Q: What surface of the target does the binder cover?

A: The target is a bacterial plasmid stabilization system protein. The binder covers a stretch of loop and short helix and the neighbouring strands, where hydrophobic side chains lie among charged ones. Every structure and binding effect here comes from computation, with nothing measured.

Q: The target sequence is: MVIYRTDDFLHDVEKLPTEAKRLLKKQEAIFIKSWLDPRLHVKKLKGFEGVYSIRITRRYRVLFYFRAKDAVFFAVGHRKEIYKRK

The starting binder is: MSADDRLYAQLNELGVSMASRKPDERAPVEDDIRKLEELYRAASPEGREEVARFIESDRENMEQYARSDSPEYREMAREIIALLDELRRRLGLQ

Co-folded model of the target and the binder:
Amino acid sequence: MVIYRTDDFLHDVEKLPTEAKRLLKKQEAIFIKSWLDPRLHVKKLKGFEGVYSIRITRRYRVLFYFRAKDAVFFAVGHRKEIYKRK
Amino acid sequence: MSADDRLYAQLNELGVSMASRKPDERAPVEDDIRKLEELYRAASPEGREEVARFIESDRENMEQYARSDSPEYREMAREIIALLDELRRRLGLQ
Repeated sequence: MVIYRTDDFLHDVEKLPTEAKRLLKKQEAIFIKSWLDPRLHVKKLKGFEGVYSIRITRRYRVLFYFRAKDAVFFAVGHRKEIYKRK
Repeated sequence: MSADDRLYAQLNELGVSMASRKPDERAPVEDDIRKLEELYRAASPEGREEVARFIESDRENMEQYARSDSPEYREMAREIIALLDELRRRLGLQ
């Protein structure tokens, strides 16, 4: 499993609090090893076909989609705001 | 879309359905598993081998949670292992 990261995702990362950036790196390492891992809390995003989320902290989420056997991370942000973005 | 891509998509959907469900929600149904089996048989040797490696690797990773201090993680891991073991049997793996 390879994680590809969009430019929008990279810009979102720059805006994260320092602790969220640290926890993002931890969650990315878990995801590469096993995206089914319970610590990730993978969910299907309602209203969007083929879009999924993982938990970084209680407050922060990553949005991604699968591309073949790999994944594309395209957004990261606060849970109250990230699902309002299109 | 290639036959292998369809196989990966179905496997990912089953995995997310299991990993995200609440304790009292329905597990993947027989029709979902039968569709995966059909896509597996239609896939290339490389696509089938990739799925076999995924099942083995993720099953081994889930075993670390069998003795977790978290009842939630123990339960989630058991359910994911049960799915992966069912897929292994249905696909004729090991």

What happens with Val16→Phe/Tyr65→Asp in the binder?

A: Val16, in helix 1, rests against the target's Trp35, Tyr52 and Phe66. Tyr65, in helix 3, contacts target Pro38 and hydrogen-bonds to Asp37 and Arg39. The variant is predicted to weaken binding greatly, and no reliable placement emerges. Phenylalanine may crowd the aromatic patch and aspartate may repel Asp37, but their effects cannot be separated.

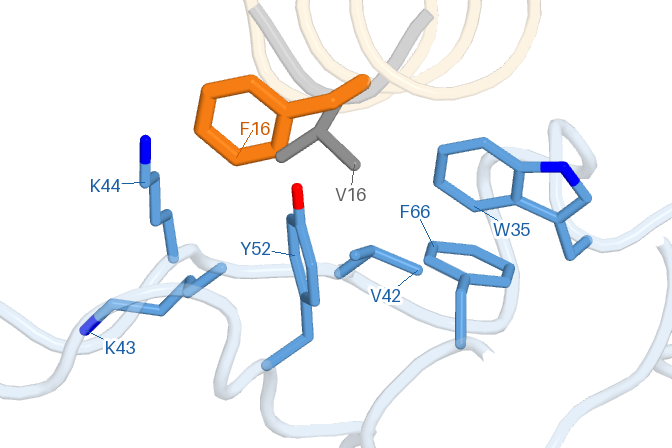
Val16→Phe near target Trp35, Tyr52 and Phe66, with the old side chain gray, the new one orange and target residues blue. The close-ups each come from a single predicted structure, whose polar contacts are dashed; the description keeps to bonds found in a majority of the models.

Q: And Phe54→Ile/Met62→Phe, both in helix 3?

A: Phe54 lies against target Trp35 and Leu36, and Met62 against Pro38. The modelled interface deteriorates. Phe62 reaches Leu36 as well as Pro38, but Ile54 makes no lasting contact, so losing the ring at 54 may outweigh that gain.

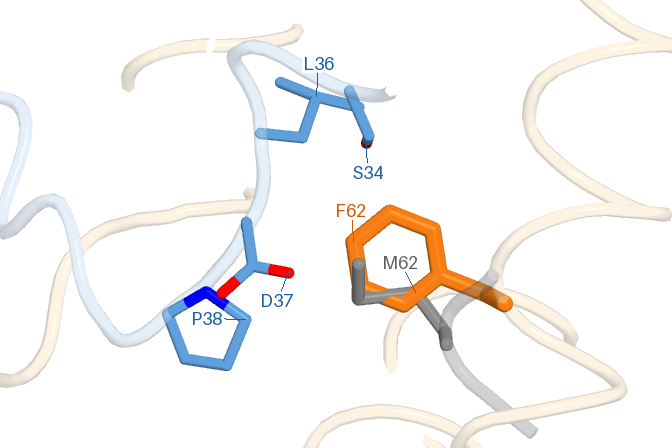
Met62→Phe beside target Leu36 and Pro38.

Q: What about Asp58→Leu/Asn61→Arg?

A: Both helix 3 residues hydrogen-bond to target Ser34. Asp58 also touches Leu36, and Asn61 bonds to Asp37. Predicted binding weakens sharply. Leu58 has no stable partner, Arg61 only touches Leu36, and binder contacts with Trp35, Pro38 and Lys69 drop away. The lost hydrogen bonds may have held the helix in position.

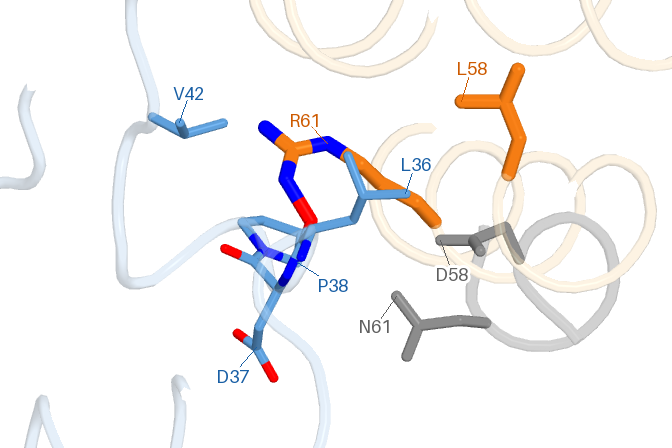
Asp58→Leu/Asn61→Arg near target Leu36 and Asp37, with the old binder overlaid on the new pose.

Q: How does Arg21→His fare?

A: Arg21 sits in a binder loop without lasting target contact. The edit is predicted to weaken binding. His21 also stays clear, and helix 1 even gains contacts, so the contacts leave this unexplained.

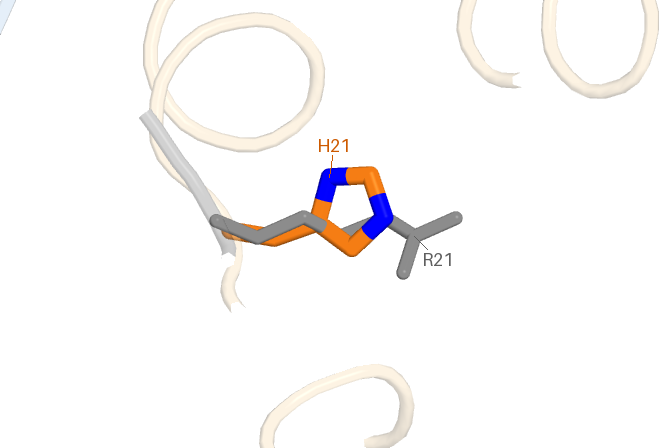
Arg21→His, with no target residue near enough to show.

Q: What does Glu13→Asn do?

A: Glu13, in helix 1, forms a salt bridge with target Lys44 and a hydrogen bond with Tyr52. The modelled interface deteriorates. Asn13 keeps only a hydrogen bond to Lys44, and a neutral amide is probably a poorer partner for lysine.

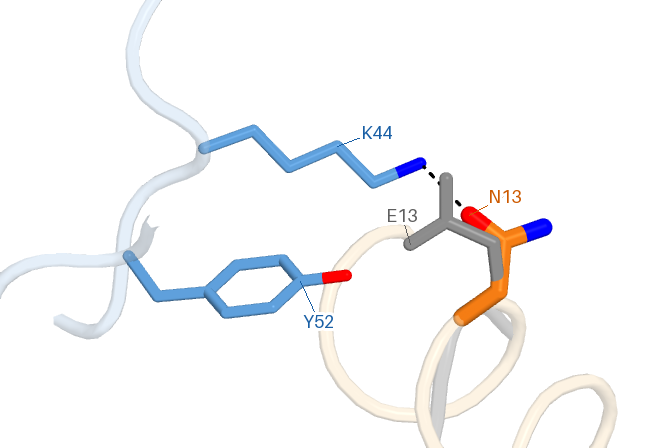
Glu13→Asn beside target Lys44 and Tyr52.

Q: And Asp58→Ile?

A: This replaces the aspartate that bonds to target Ser34 and touches Leu36. Binding is predicted to weaken. Ile58 just grazes Leu36, and the binder's Asn61 also loses its bond to Ser34, suggesting that the serine needs a polar partner at 58.

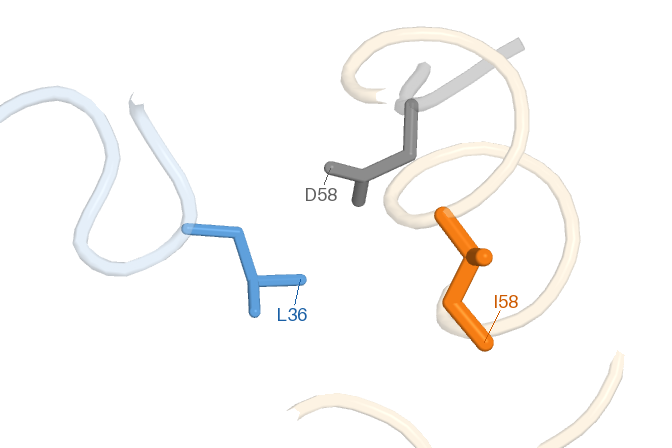
Asp58→Ile near target Leu36, with the old binder overlaid on the new pose.

Q: What comes of Gln64→Arg/Met76→Trp?

A: Gln64, in helix 3, brushes target Asp37, while Met76, in helix 4, contacts Pro38. The modelled interface deteriorates. Arg64 finds no lasting partner, Trp76 still meets Pro38, and the binder's Tyr73 loses target Arg39. The bulky tryptophan may disturb its neighbour, though either edit could be responsible.

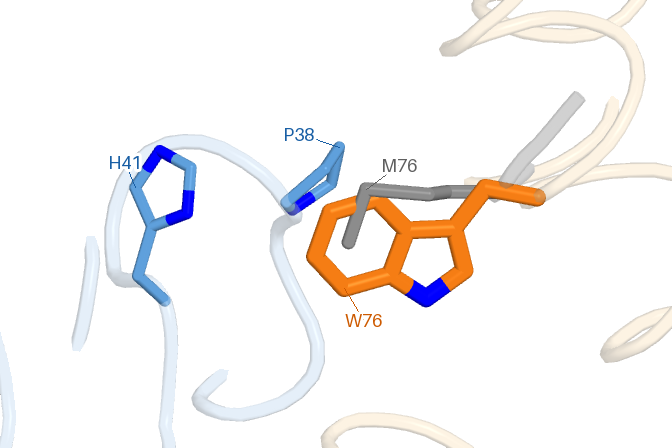
Met76→Trp near target Pro38 and His41.

Q: How about Tyr8→Met/Asn61→Phe?

A: Tyr8, in helix 1, lies against target Ala68 and Lys69, and Asn61 bonds to Ser34 and Asp37. Predicted binding is about unchanged, so the start remains the best design so far. Met8 keeps the same partners, and Phe61 lies across Lys33, Ser34 and Asp37, perhaps making up in surface contact for the lost hydrogen bonds.

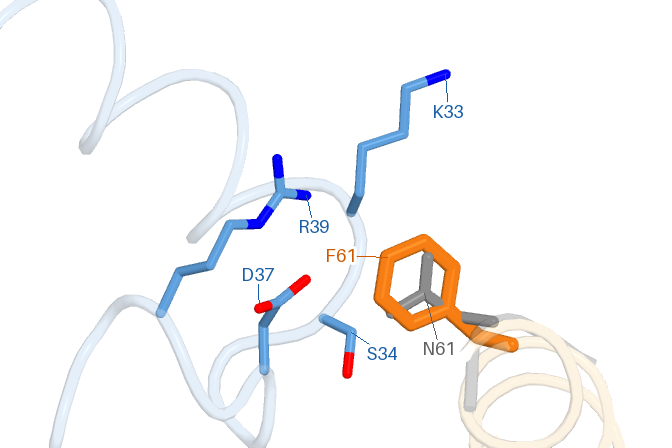
Asn61→Phe beside target Lys33, Ser34 and Asp37.

Q: And Tyr8→Leu/Glu13→Asn?

A: Tyr8 touches target Ala68 and Lys69, while Glu13 pairs with Lys44 and Tyr52. This variant is predicted to weaken binding. Leu8 keeps its neighbours and Asn13 hydrogen-bonds to both Lys44 and Tyr52, but the salt bridge is gone. As Glu13→Asn alone also does harm, the missing charge is the likely cause.

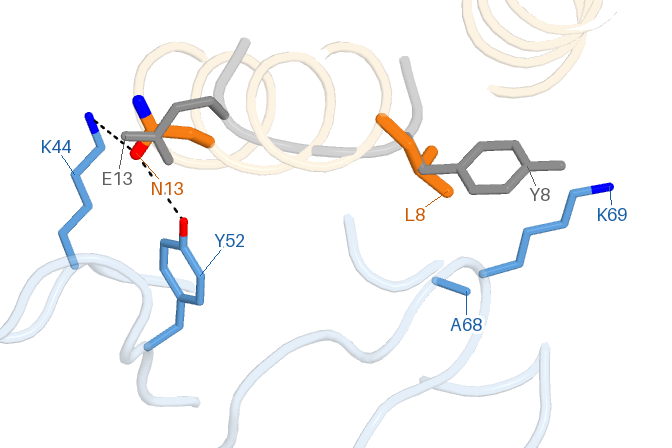
Tyr8→Leu/Glu13→Asn near target Lys44, Tyr52, Ala68 and Lys69.

Q: What happens with Phe54→Leu/Tyr73→Asp?

A: Phe54 covers target Trp35 and Leu36, and Tyr73, in helix 4, meets Pro38 and Arg39. The modelled interface deteriorates badly. Leu54 merely skims Lys69, Asp73 keeps only Pro38, and the binder's Asp58 and Asn61 lose bonds to Ser34 and Asp37 respectively. Removing both rings plausibly unseats helix 3.

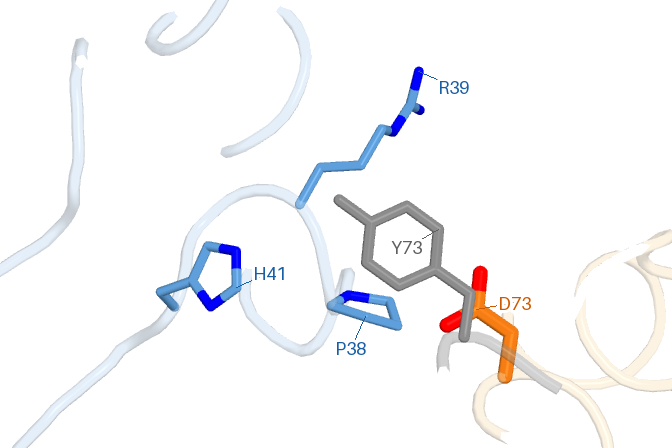
Tyr73→Asp near target Pro38, Arg39 and His41.

Q: What about Glu50→Asp/Ser57→Lys?

A: In helix 3, Glu50 touches target Lys69 and Ser57 only just reaches Lys33. The pair is predicted to strengthen binding and is carried forward as the best design so far. Asp50 forms a salt bridge with Lys69, Lys57 lies against Lys33, and the binder's Met62 gains Leu36. Better charge pairing or added contact could each contribute.

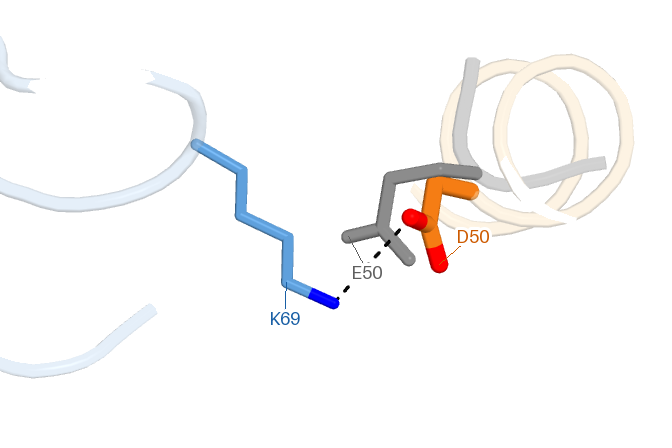
Glu50→Asp beside target Lys69.

Q: From there, what does Asp50→Trp do?

A: It replaces the salt-bridge partner of target Lys69. The modelled interface is about as good as before, and Asp50 is kept. Trp50 rests against the lysine, so contact with a large ring can apparently stand in for charge pairing.

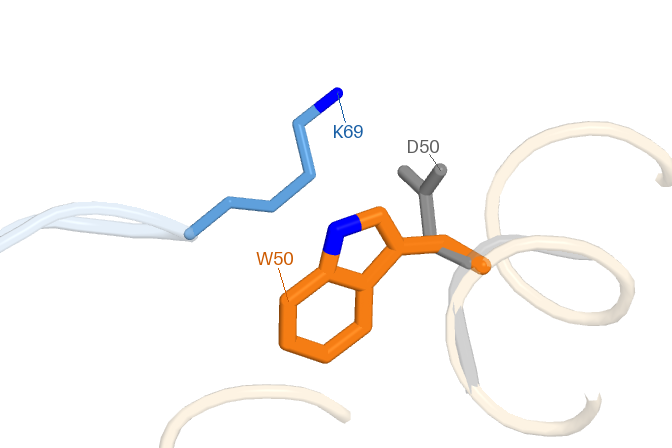
Asp50→Trp beside target Lys69.

Q: And Asp58→Leu by itself?

A: Asp58 still bonds to target Ser34 and touches Leu36. Predicted binding weakens greatly. Leu58 keeps Leu36 but cannot hydrogen-bond, and the binder's Asn61 loses its contact with Ser34 and its bond to Asp37. Position 58 seems to support the surrounding polar network.

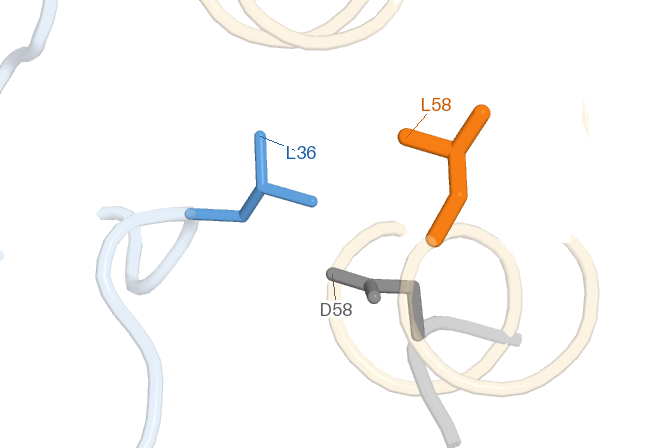
Asp58→Leu near target Leu36, with the old binder overlaid on the new pose.

Q: How does Lys57→Tyr turn out?

A: Lys57 lies along target Lys33. The modelled interface deteriorates. Tyr57 meets the same lysine, but the binder's Met62 loses Leu36. A rigid ring may fit less easily than a flexible chain.

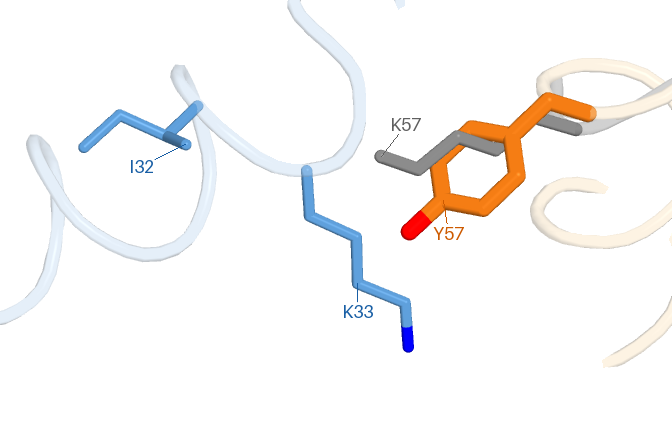
Lys57→Tyr near target Ile32 and Lys33.

Q: What about Val16→Arg?

A: Val16 nestles against target Trp35, Tyr52 and Phe66. The edit is predicted to weaken binding severely, leaving no dependable model of the complex. A long, charged side chain probably cannot fit this hydrophobic patch, which agrees with the earlier variant carrying bulky Phe16.

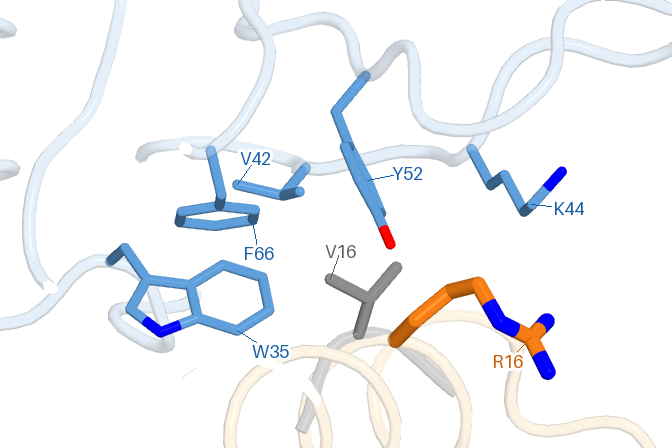
Val16→Arg near target Trp35, Tyr52 and Phe66.

Q: And Met76→Ile?

A: Met76 touches target Pro38. Predicted binding hardly changes, and methionine stays. Ile76 makes no lasting target contact, suggesting that this position contributes little.

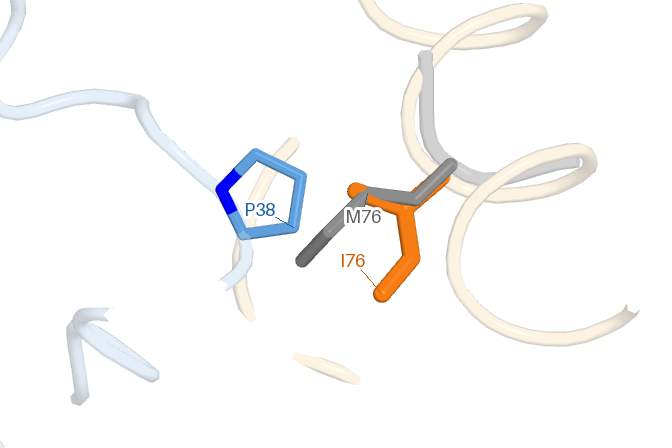
Met76→Ile near target Pro38.

Q: What follows from Asn61→Gln/Tyr65→Phe?

A: Asn61 hydrogen-bonds to target Ser34 and Asp37, and Tyr65 to Asp37 and Arg39. The modelled interface deteriorates sharply. Gln61 retains the bond to Asp37 but only touches Ser34, while Phe65 contacts Asp37, Pro38 and Arg39 without bonding. Since a variant with Phe61 is tolerated, the missing tyrosine hydroxyl is the likelier cause, though it is not isolated.

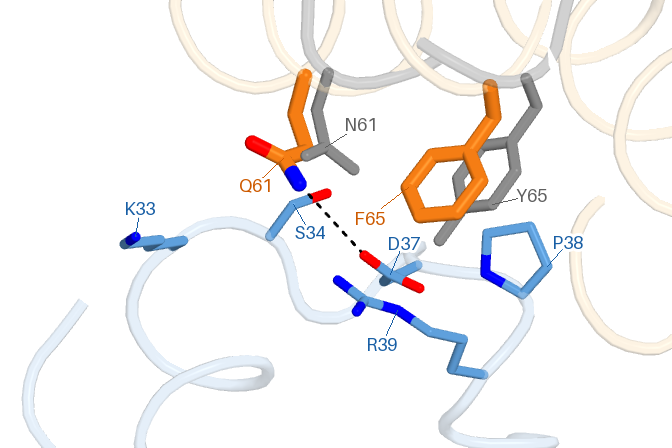
Asn61→Gln/Tyr65→Phe near target Ser34, Asp37, Pro38 and Arg39.

Q: What does Asp58→His do?

A: Asp58 bonds to target Ser34 and touches Leu36. The edit is predicted to strengthen binding and is kept. His58 preserves both interactions and adds contact with Trp35. Elsewhere, the binder's Asn12 bonds to the backbone of target Ala68, and its Glu46 forms a salt bridge with Lys69. Histidine probably suits the site by combining a ring with the hydrogen bonding that leucine and isoleucine lack.

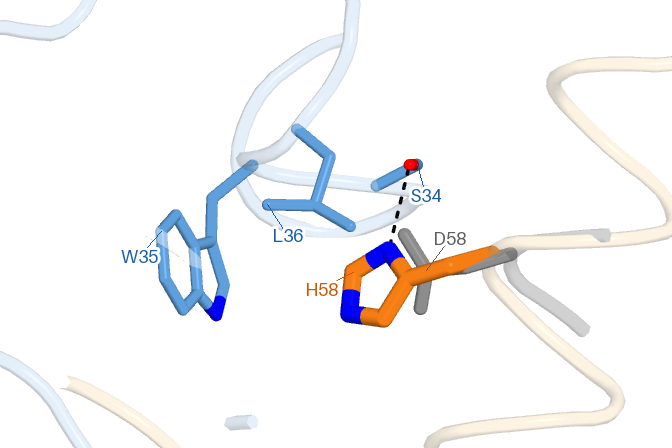
Asp58→His beside target Ser34, Trp35 and Leu36.

Q: Which design is best overall?

A: The one carrying Glu50→Asp/Ser57→Lys/Asp58→His. Its interface is modelled with confidence, and it is predicted to bind far more strongly than the start.

Its sequence is: MSADDRLYAQLNELGVSMASRKPDERAPVEDDIRKLEELYRAASPEGREDVARFIEKHRENMEQYARSDSPEYREMAREIIALLDELRRRLGLQ

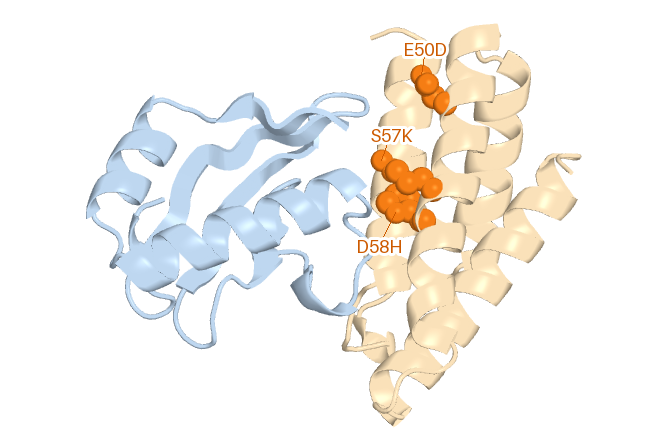
The final complex, with the target pale blue, the binder pale orange and side chains that differ from the start as orange spheres.

Q: What does this target want from a binder?

A: The predictions favor a compact hydrophobic residue at binder position 16, against target Trp35, Tyr52 and Phe66, and an acidic one at 13, facing Lys44. Position 58 needs a hydrogen-bonding partner for Ser34, with histidine the best tried. Paired edits also point to phenylalanine at 54 over Trp35 and Leu36, tyrosine at 65 bonding to Asp37 and Arg39, and possibly a ring at 73 beside Pro38. Lysine suits 57 better than tyrosine, while positions 8, 50, 61 and 76 allow some variation. The predictions argue against bulk or charge at 16, aliphatic residues at 58, and removing the charge at 13 or the hydroxyl at 65.